# Substitutions in a minibinder against a PemK-like protein

The target was a PemK-like protein from Actinomycetes.

Target sequence: MSTAEPLAQGSIVWVEFDSRQEQGGRRPAVIVAGDDYLEVVNTRLIVVPVTSVDRGWPSRVEVTGGDLGQPSWAMTEQIRTVSRSRVVDRAGSVDAVTLRQIRTWVRDFLDRAIR

Starting binder sequence: DKRRDELLRVLREAFRAFYAAMDSGDANEESFKKIMRTLPSQFGNDGETFRLFALAIYSFLRSGDDDWDLDPLDEEELEEFLEELADLFARLAS

All structures and outcomes were predicted computationally, and none was measured by experiment.

## Helices 3 and 4 and the loop between them

E48Q+L70F+E84V: predicted binding deteriorated sharply versus the starting design, the first reference. No reliable complex emerged. In the reference, E48 paired with target R107, L70 lay against target V82, and E84 hydrogen-bonded to target N42 and T43. Valine cannot make those side-chain bonds, although any of the three substitutions could have contributed.

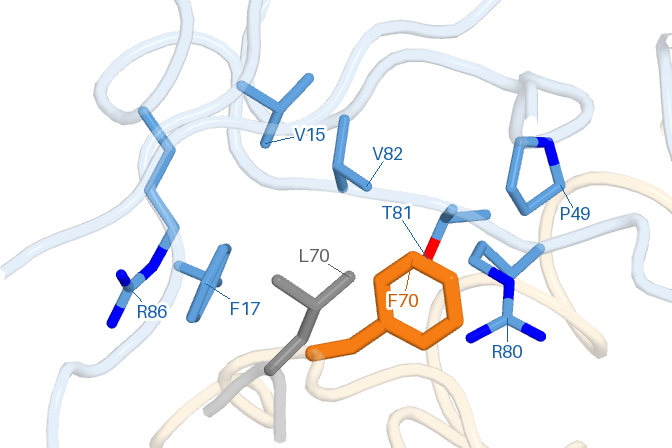
L70F laid onto the earlier pose near target F17, V82 and R86, with the old side chain gray, the new one orange and target residues blue. Each close-up shows one of several predicted models, with close polar atoms joined by dashes; the text follows the consensus of the predictions, so the two can differ.

The F60Y+R91N candidate was predicted to bind worse and was dropped. Tyrosine kept the packing of F60 against target R44, whereas the short, neutral N91 lost both the salt bridge to target E39 and the contact with V40, making it the likelier cause.

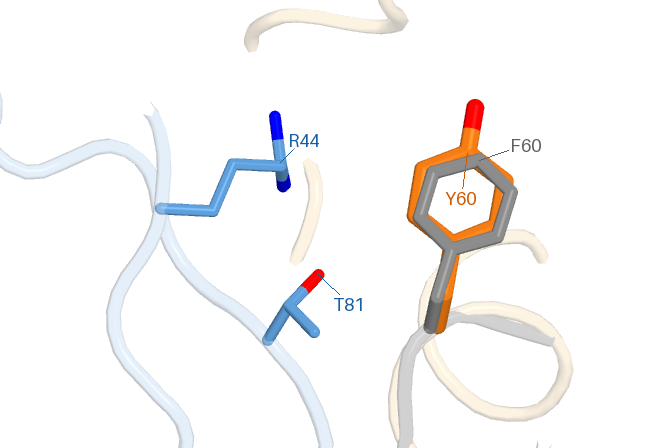
F60Y beside target R44 and T81.

Relative to the reference, E48K+L55P gave a far poorer predicted binder, with no dependable pose. Lysine put a positive charge where E48 had paired with target R107. Proline probably distorted helix 3 where L55 had packed against target I46 and L110.

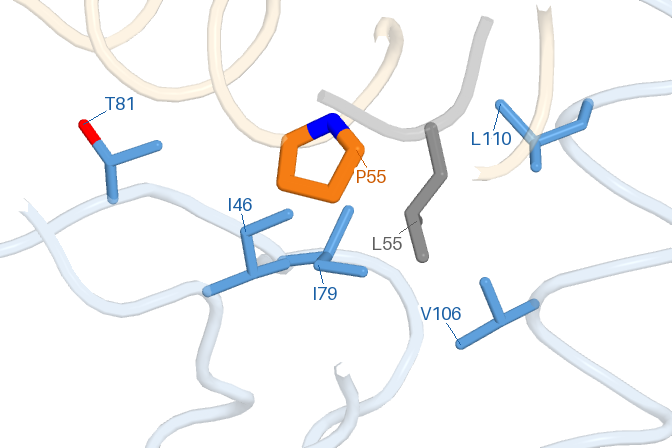
L55P laid onto the earlier pose near target I46, I79 and L110.

With D66E+D71K+R91N, the modelled interaction was disfavored. The binder's salt bridges from these positions to target R80, R86 and E39, respectively, all disappeared. Neighboring binder D65 took over the pairing with R80, apparently without making up the deficit.

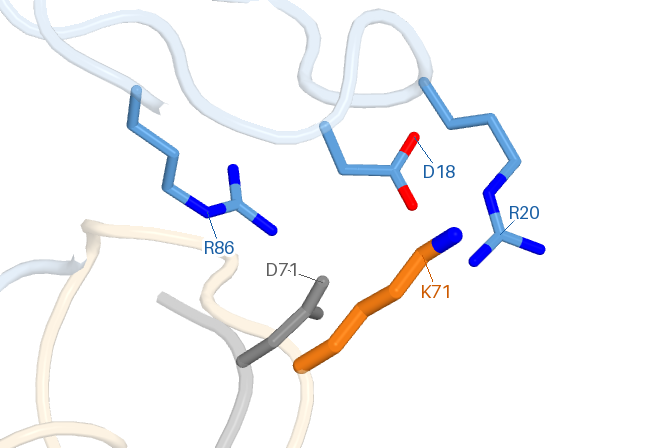
D71K near target D18, R20 and R86.

## Contacts along helices 2, 3 and 4

The computed effect of L55N+A56V was strongly unfavorable. N55 only grazed the target, where leucine had nestled against target I46 and L110, and V56 added little. Binder R62 also lost its hydrogen bond to target I79. A polar amide was probably ill suited to this hydrophobic patch.

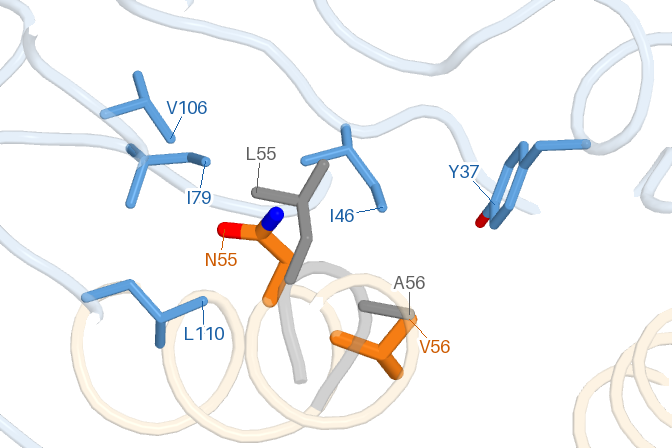
L55N+A56V among target Y37, I46, I79, V106 and L110.

For E29Y+E84I, the prediction was a large loss in complex formation, and no pose could be trusted. E29 had only brushed target A113, so suspicion fell on isoleucine, which could not reproduce the hydrogen bonds from E84 to target N42 and T43.

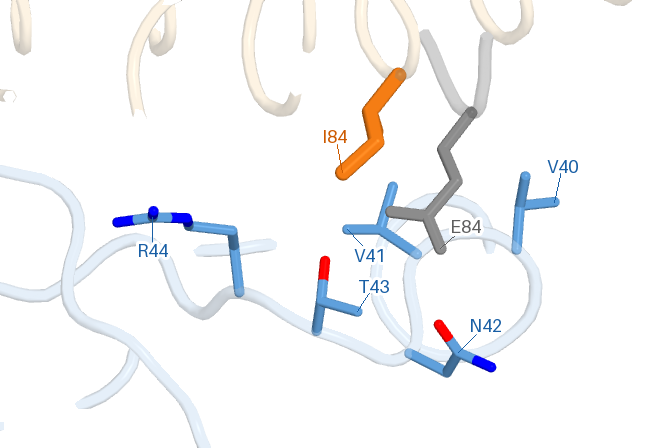
E84I beside target V41, N42, T43 and R44.

F32I+K33N+L88A: predicted binding declined versus the reference. I32 lost the packing of phenylalanine against target A113 and I114, and N33 no longer reached target R115. A88 kept target V40 but not D36 or Y37. Binder M36 and R37 picked up contacts with the target's C-terminus, but the smaller side chains seemed to cost more than was recovered.

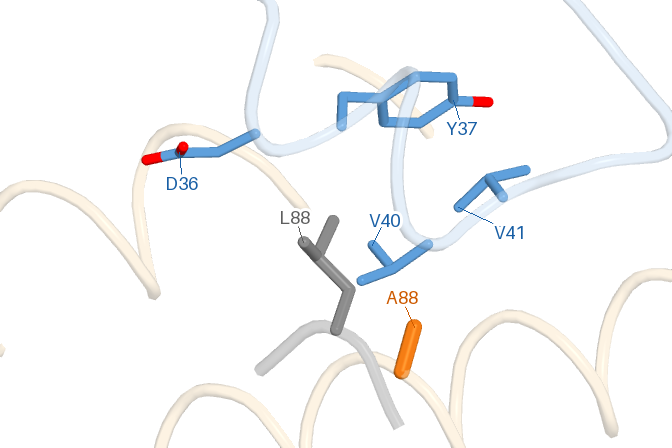
L88A near target D36, Y37, V40 and V41.

## Loops and peripheral positions

The D26K+L70S+D71Q candidate was predicted to bind better and became the reference. Q71 exchanged a salt bridge with target R86 for a hydrogen bond and packing with target D18, an acid that a neutral amide can approach without repulsion. S70 gave up target V82, and position 26 had no lasting contact before or after. The new D18 contact may have helped, but no substitution was tested alone.

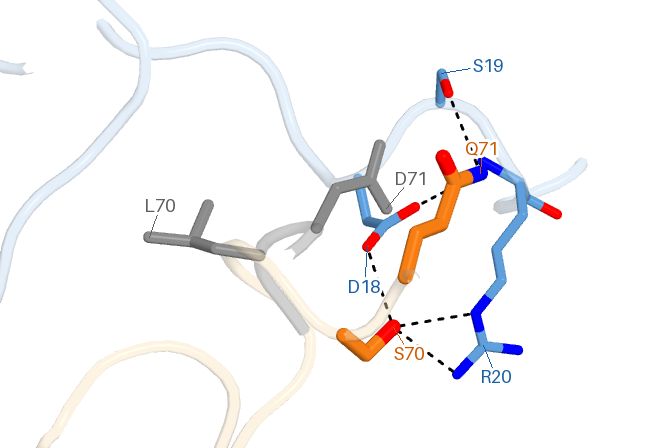
L70S+D71Q near target D18, S19 and R20, with the old binder laid onto the new pose.

Relative to the new reference, E29D+A90V gave a roughly equivalent predicted binder and was not retained. E29 had merely skimmed target R112 and A113, and neither new residue engaged the target steadily, consistent with peripheral roles. Elsewhere, some contacts formed and others lapsed.

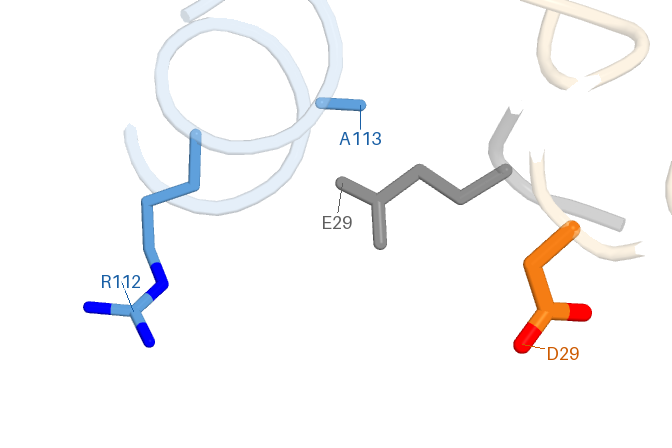
E29D near target R112 and A113.

## Helix 3, the adjoining loop and helix 4

With S59H+D66Y, the modelled interaction was strongly disfavored. S59 had sat close enough to target T81 for their backbones to hydrogen-bond. The bulkier histidine lost that bond and the contact with target I46, perhaps for lack of room. Y66 lay against target R80 but had no charge to pair with it.

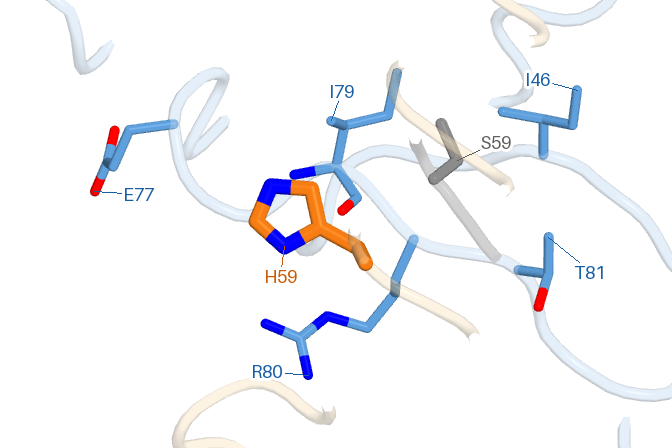
S59H among target I46, I79, R80 and T81.

The computed effect of A56Y+R62W+D67Y was markedly unfavorable. Y56 reached target T81 and Y67 reached target R27, but W62 lost the hydrogen bonds from arginine to the backbone of target E77 and I79. Binder S63 also lost its bonds to T81, suggesting that the added rings disturbed the seating of helix 3.

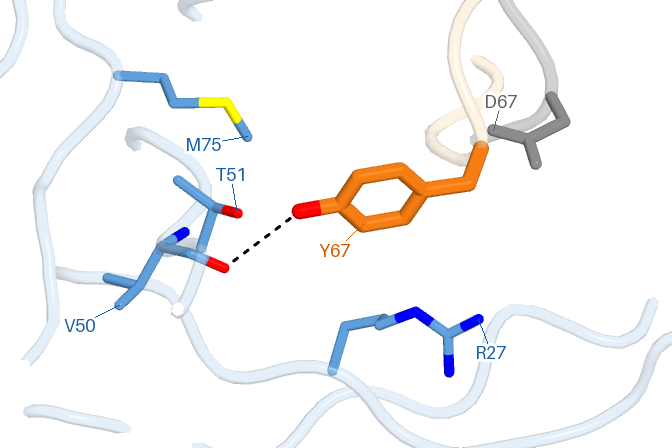
D67Y near target R27, V50, T51 and M75, with the old binder laid onto the new pose.

A56S+L73F+E84S led to a large predicted loss in complex formation. S56 remained marginal, and F73 lost a slight contact with target R44. S84 kept only target V41, suggesting that serine, although polar, was too short to bond with N42 and T43. Binder S63 again lost its bonds to target T81.

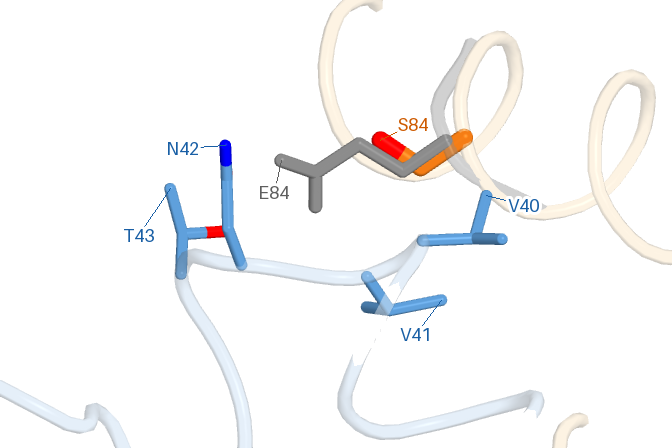
E84S beside target V40, V41, N42 and T43.

L7K+D66A+Q71E: predicted binding fell steeply versus the reference. A66 lost the salt bridge to target R80, while E71 left target D18 and paired with R86. The starting design had a similar R86 pairing, so that switch seemed unlikely to explain the whole drop. Position 7 lay outside the interface, although lysine there could have affected the fold.

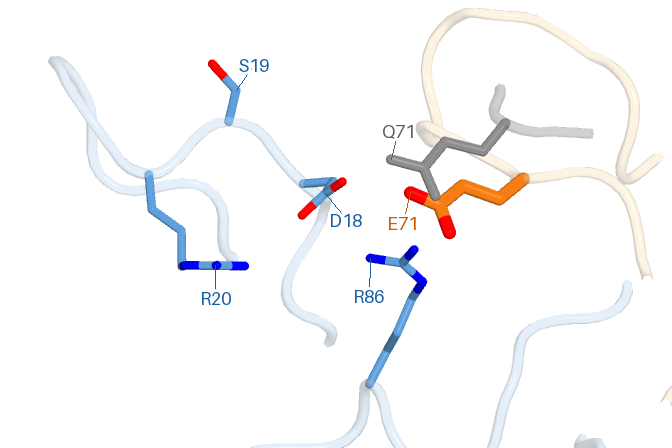
Q71E near target D18, R20 and R86.

The A56I+R62M candidate was predicted to bind better and was carried forward as the reference. I56 packed against target Y37, which alanine had scarcely reached, and binder L55 gained a contact with target I79. M62 surrendered the hydrogen bonds to the backbone of target E77 and I79, showing that they were dispensable in this setting. Fuller hydrophobic packing plausibly explained the gain, although the two substitutions were not separated.

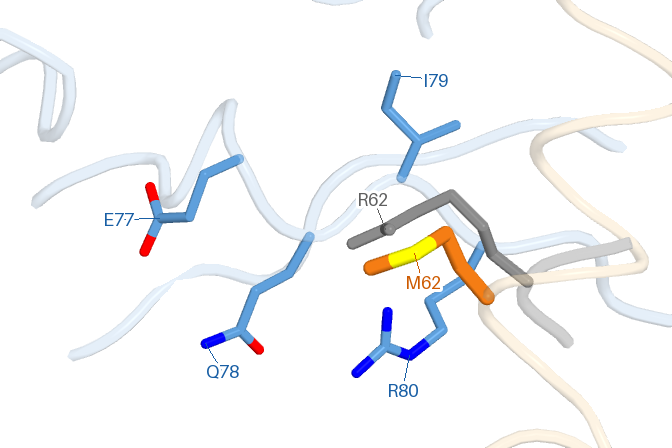
R62M beside target E77, Q78, I79 and R80.

## Packing positions across the interface

Relative to this reference, E84Y+L92K gave a much poorer predicted binder, without a credible pose. Tyrosine put a large ring where glutamate had bonded to target N42 and T43, and lysine replaced a leucine resting on target D36. Every candidate that altered E84 had now fared far worse, though always alongside other substitutions.

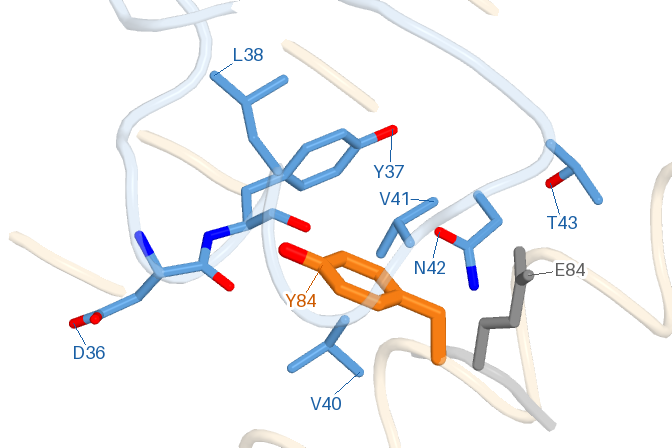
E84Y laid onto the earlier pose near target V41, N42 and T43.

With L55I+L88I, the modelled interaction was heavily disfavored, and no reliable complex formed. L55 had packed against target I46, I79 and L110, and L88 against target D36, Y37 and V40. Isoleucine is similarly hydrophobic but branches closer to the backbone, so shape probably mattered at one or both sites.

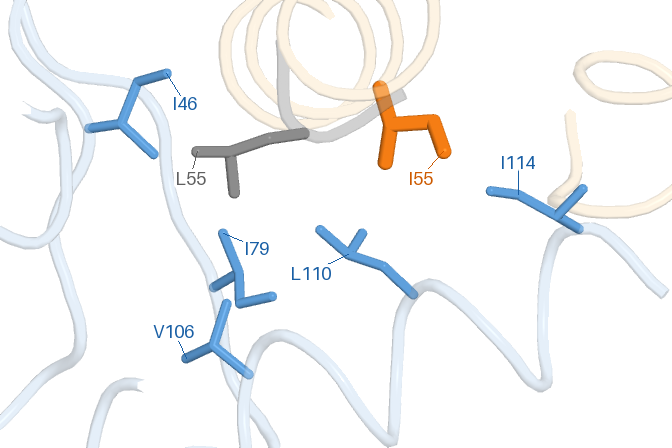
L55I laid onto the earlier pose near target I46, I79, V106 and L110.

The computed effect of W68F+L88W was strongly unfavorable. The smaller F68 kept most of the tryptophan's partners but lost target F17 and A29. W88 touched the same target residues as leucine, while distant binder K33 lost its hold on target A113 and R115. An underfilled site at 68 or crowding at 88 may have shifted the binder.

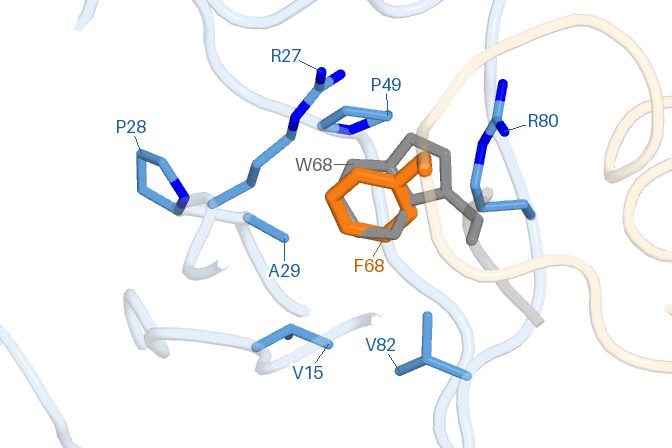
W68F among target V15, R27, A29, P49, R80 and V82.

A54L+D67I produced a predicted loss in complex formation. L54 added target L110 to its contact with I114, and position 67 only grazed target F17 before and after. The contacts did not explain the decline.

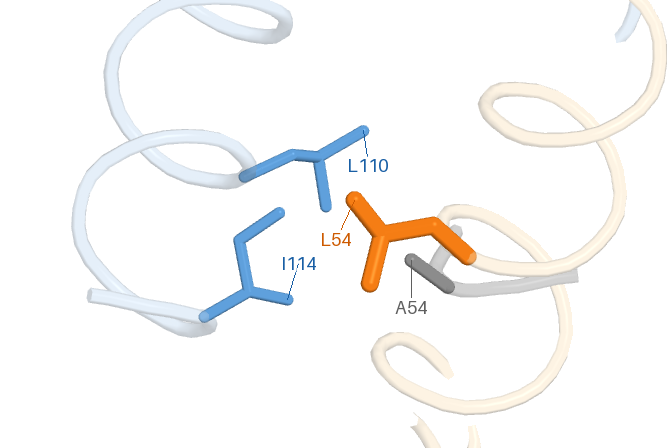
A54L beside target L110 and I114.

## The final design and the target's preferences

The best design carried D26K+A56I+R62M+L70S+D71Q and was predicted, with a confidently modelled interface, to bind far better than the starting design.

Final binder sequence: DKRRDELLRVLREAFRAFYAAMDSGKANEESFKKIMRTLPSQFGNDGETFRLFALIIYSFLMSGDDDWDSQPLDEEELEEFLEELADLFARLAS

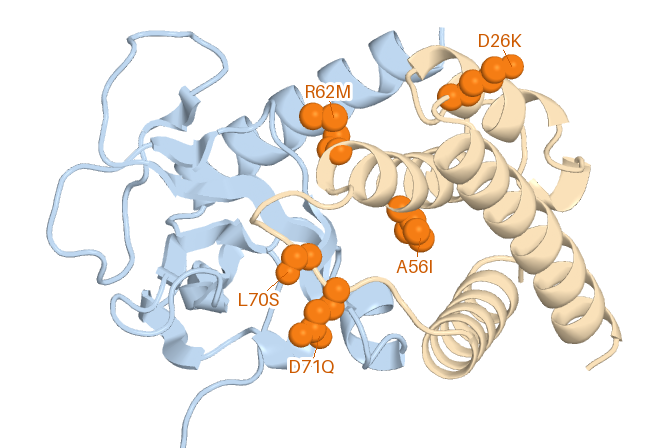
The final complex, with the target pale blue, the binder pale orange and side chains differing from the start as orange spheres.

Because substitutions were always combined, preferences at single positions remained inferences. The predictions favored closely fitted hydrophobic side chains on the binder: L55 against target I46, I79 and L110, I56 and L88 at target Y37, and W68 on the strand surface around target V15, F17 and V82. Binder F32, F50, A54 and Y58 covered target A113 and I114 throughout the best designs' common footprint.

Among the binder's polar positions, the predictions favored glutamate at 84 for hydrogen bonds to target N42 and T43, and a small serine at 59 beside the backbone of target T81. They also favored retaining the charge pairs of binder D66, E48 and R91 with target R80, R107 and E39, respectively. Neutral glutamine at 71 and methionine at 62 were accommodated.

The predictions argued against replacing E84 or D66, placing proline or a polar residue at 55, adding bulk at 59, or shortening R91. Even conservative exchanges of the leucines at 55 and 88 or of W68 appeared risky, and extra contacts alone did not ensure better predicted binding.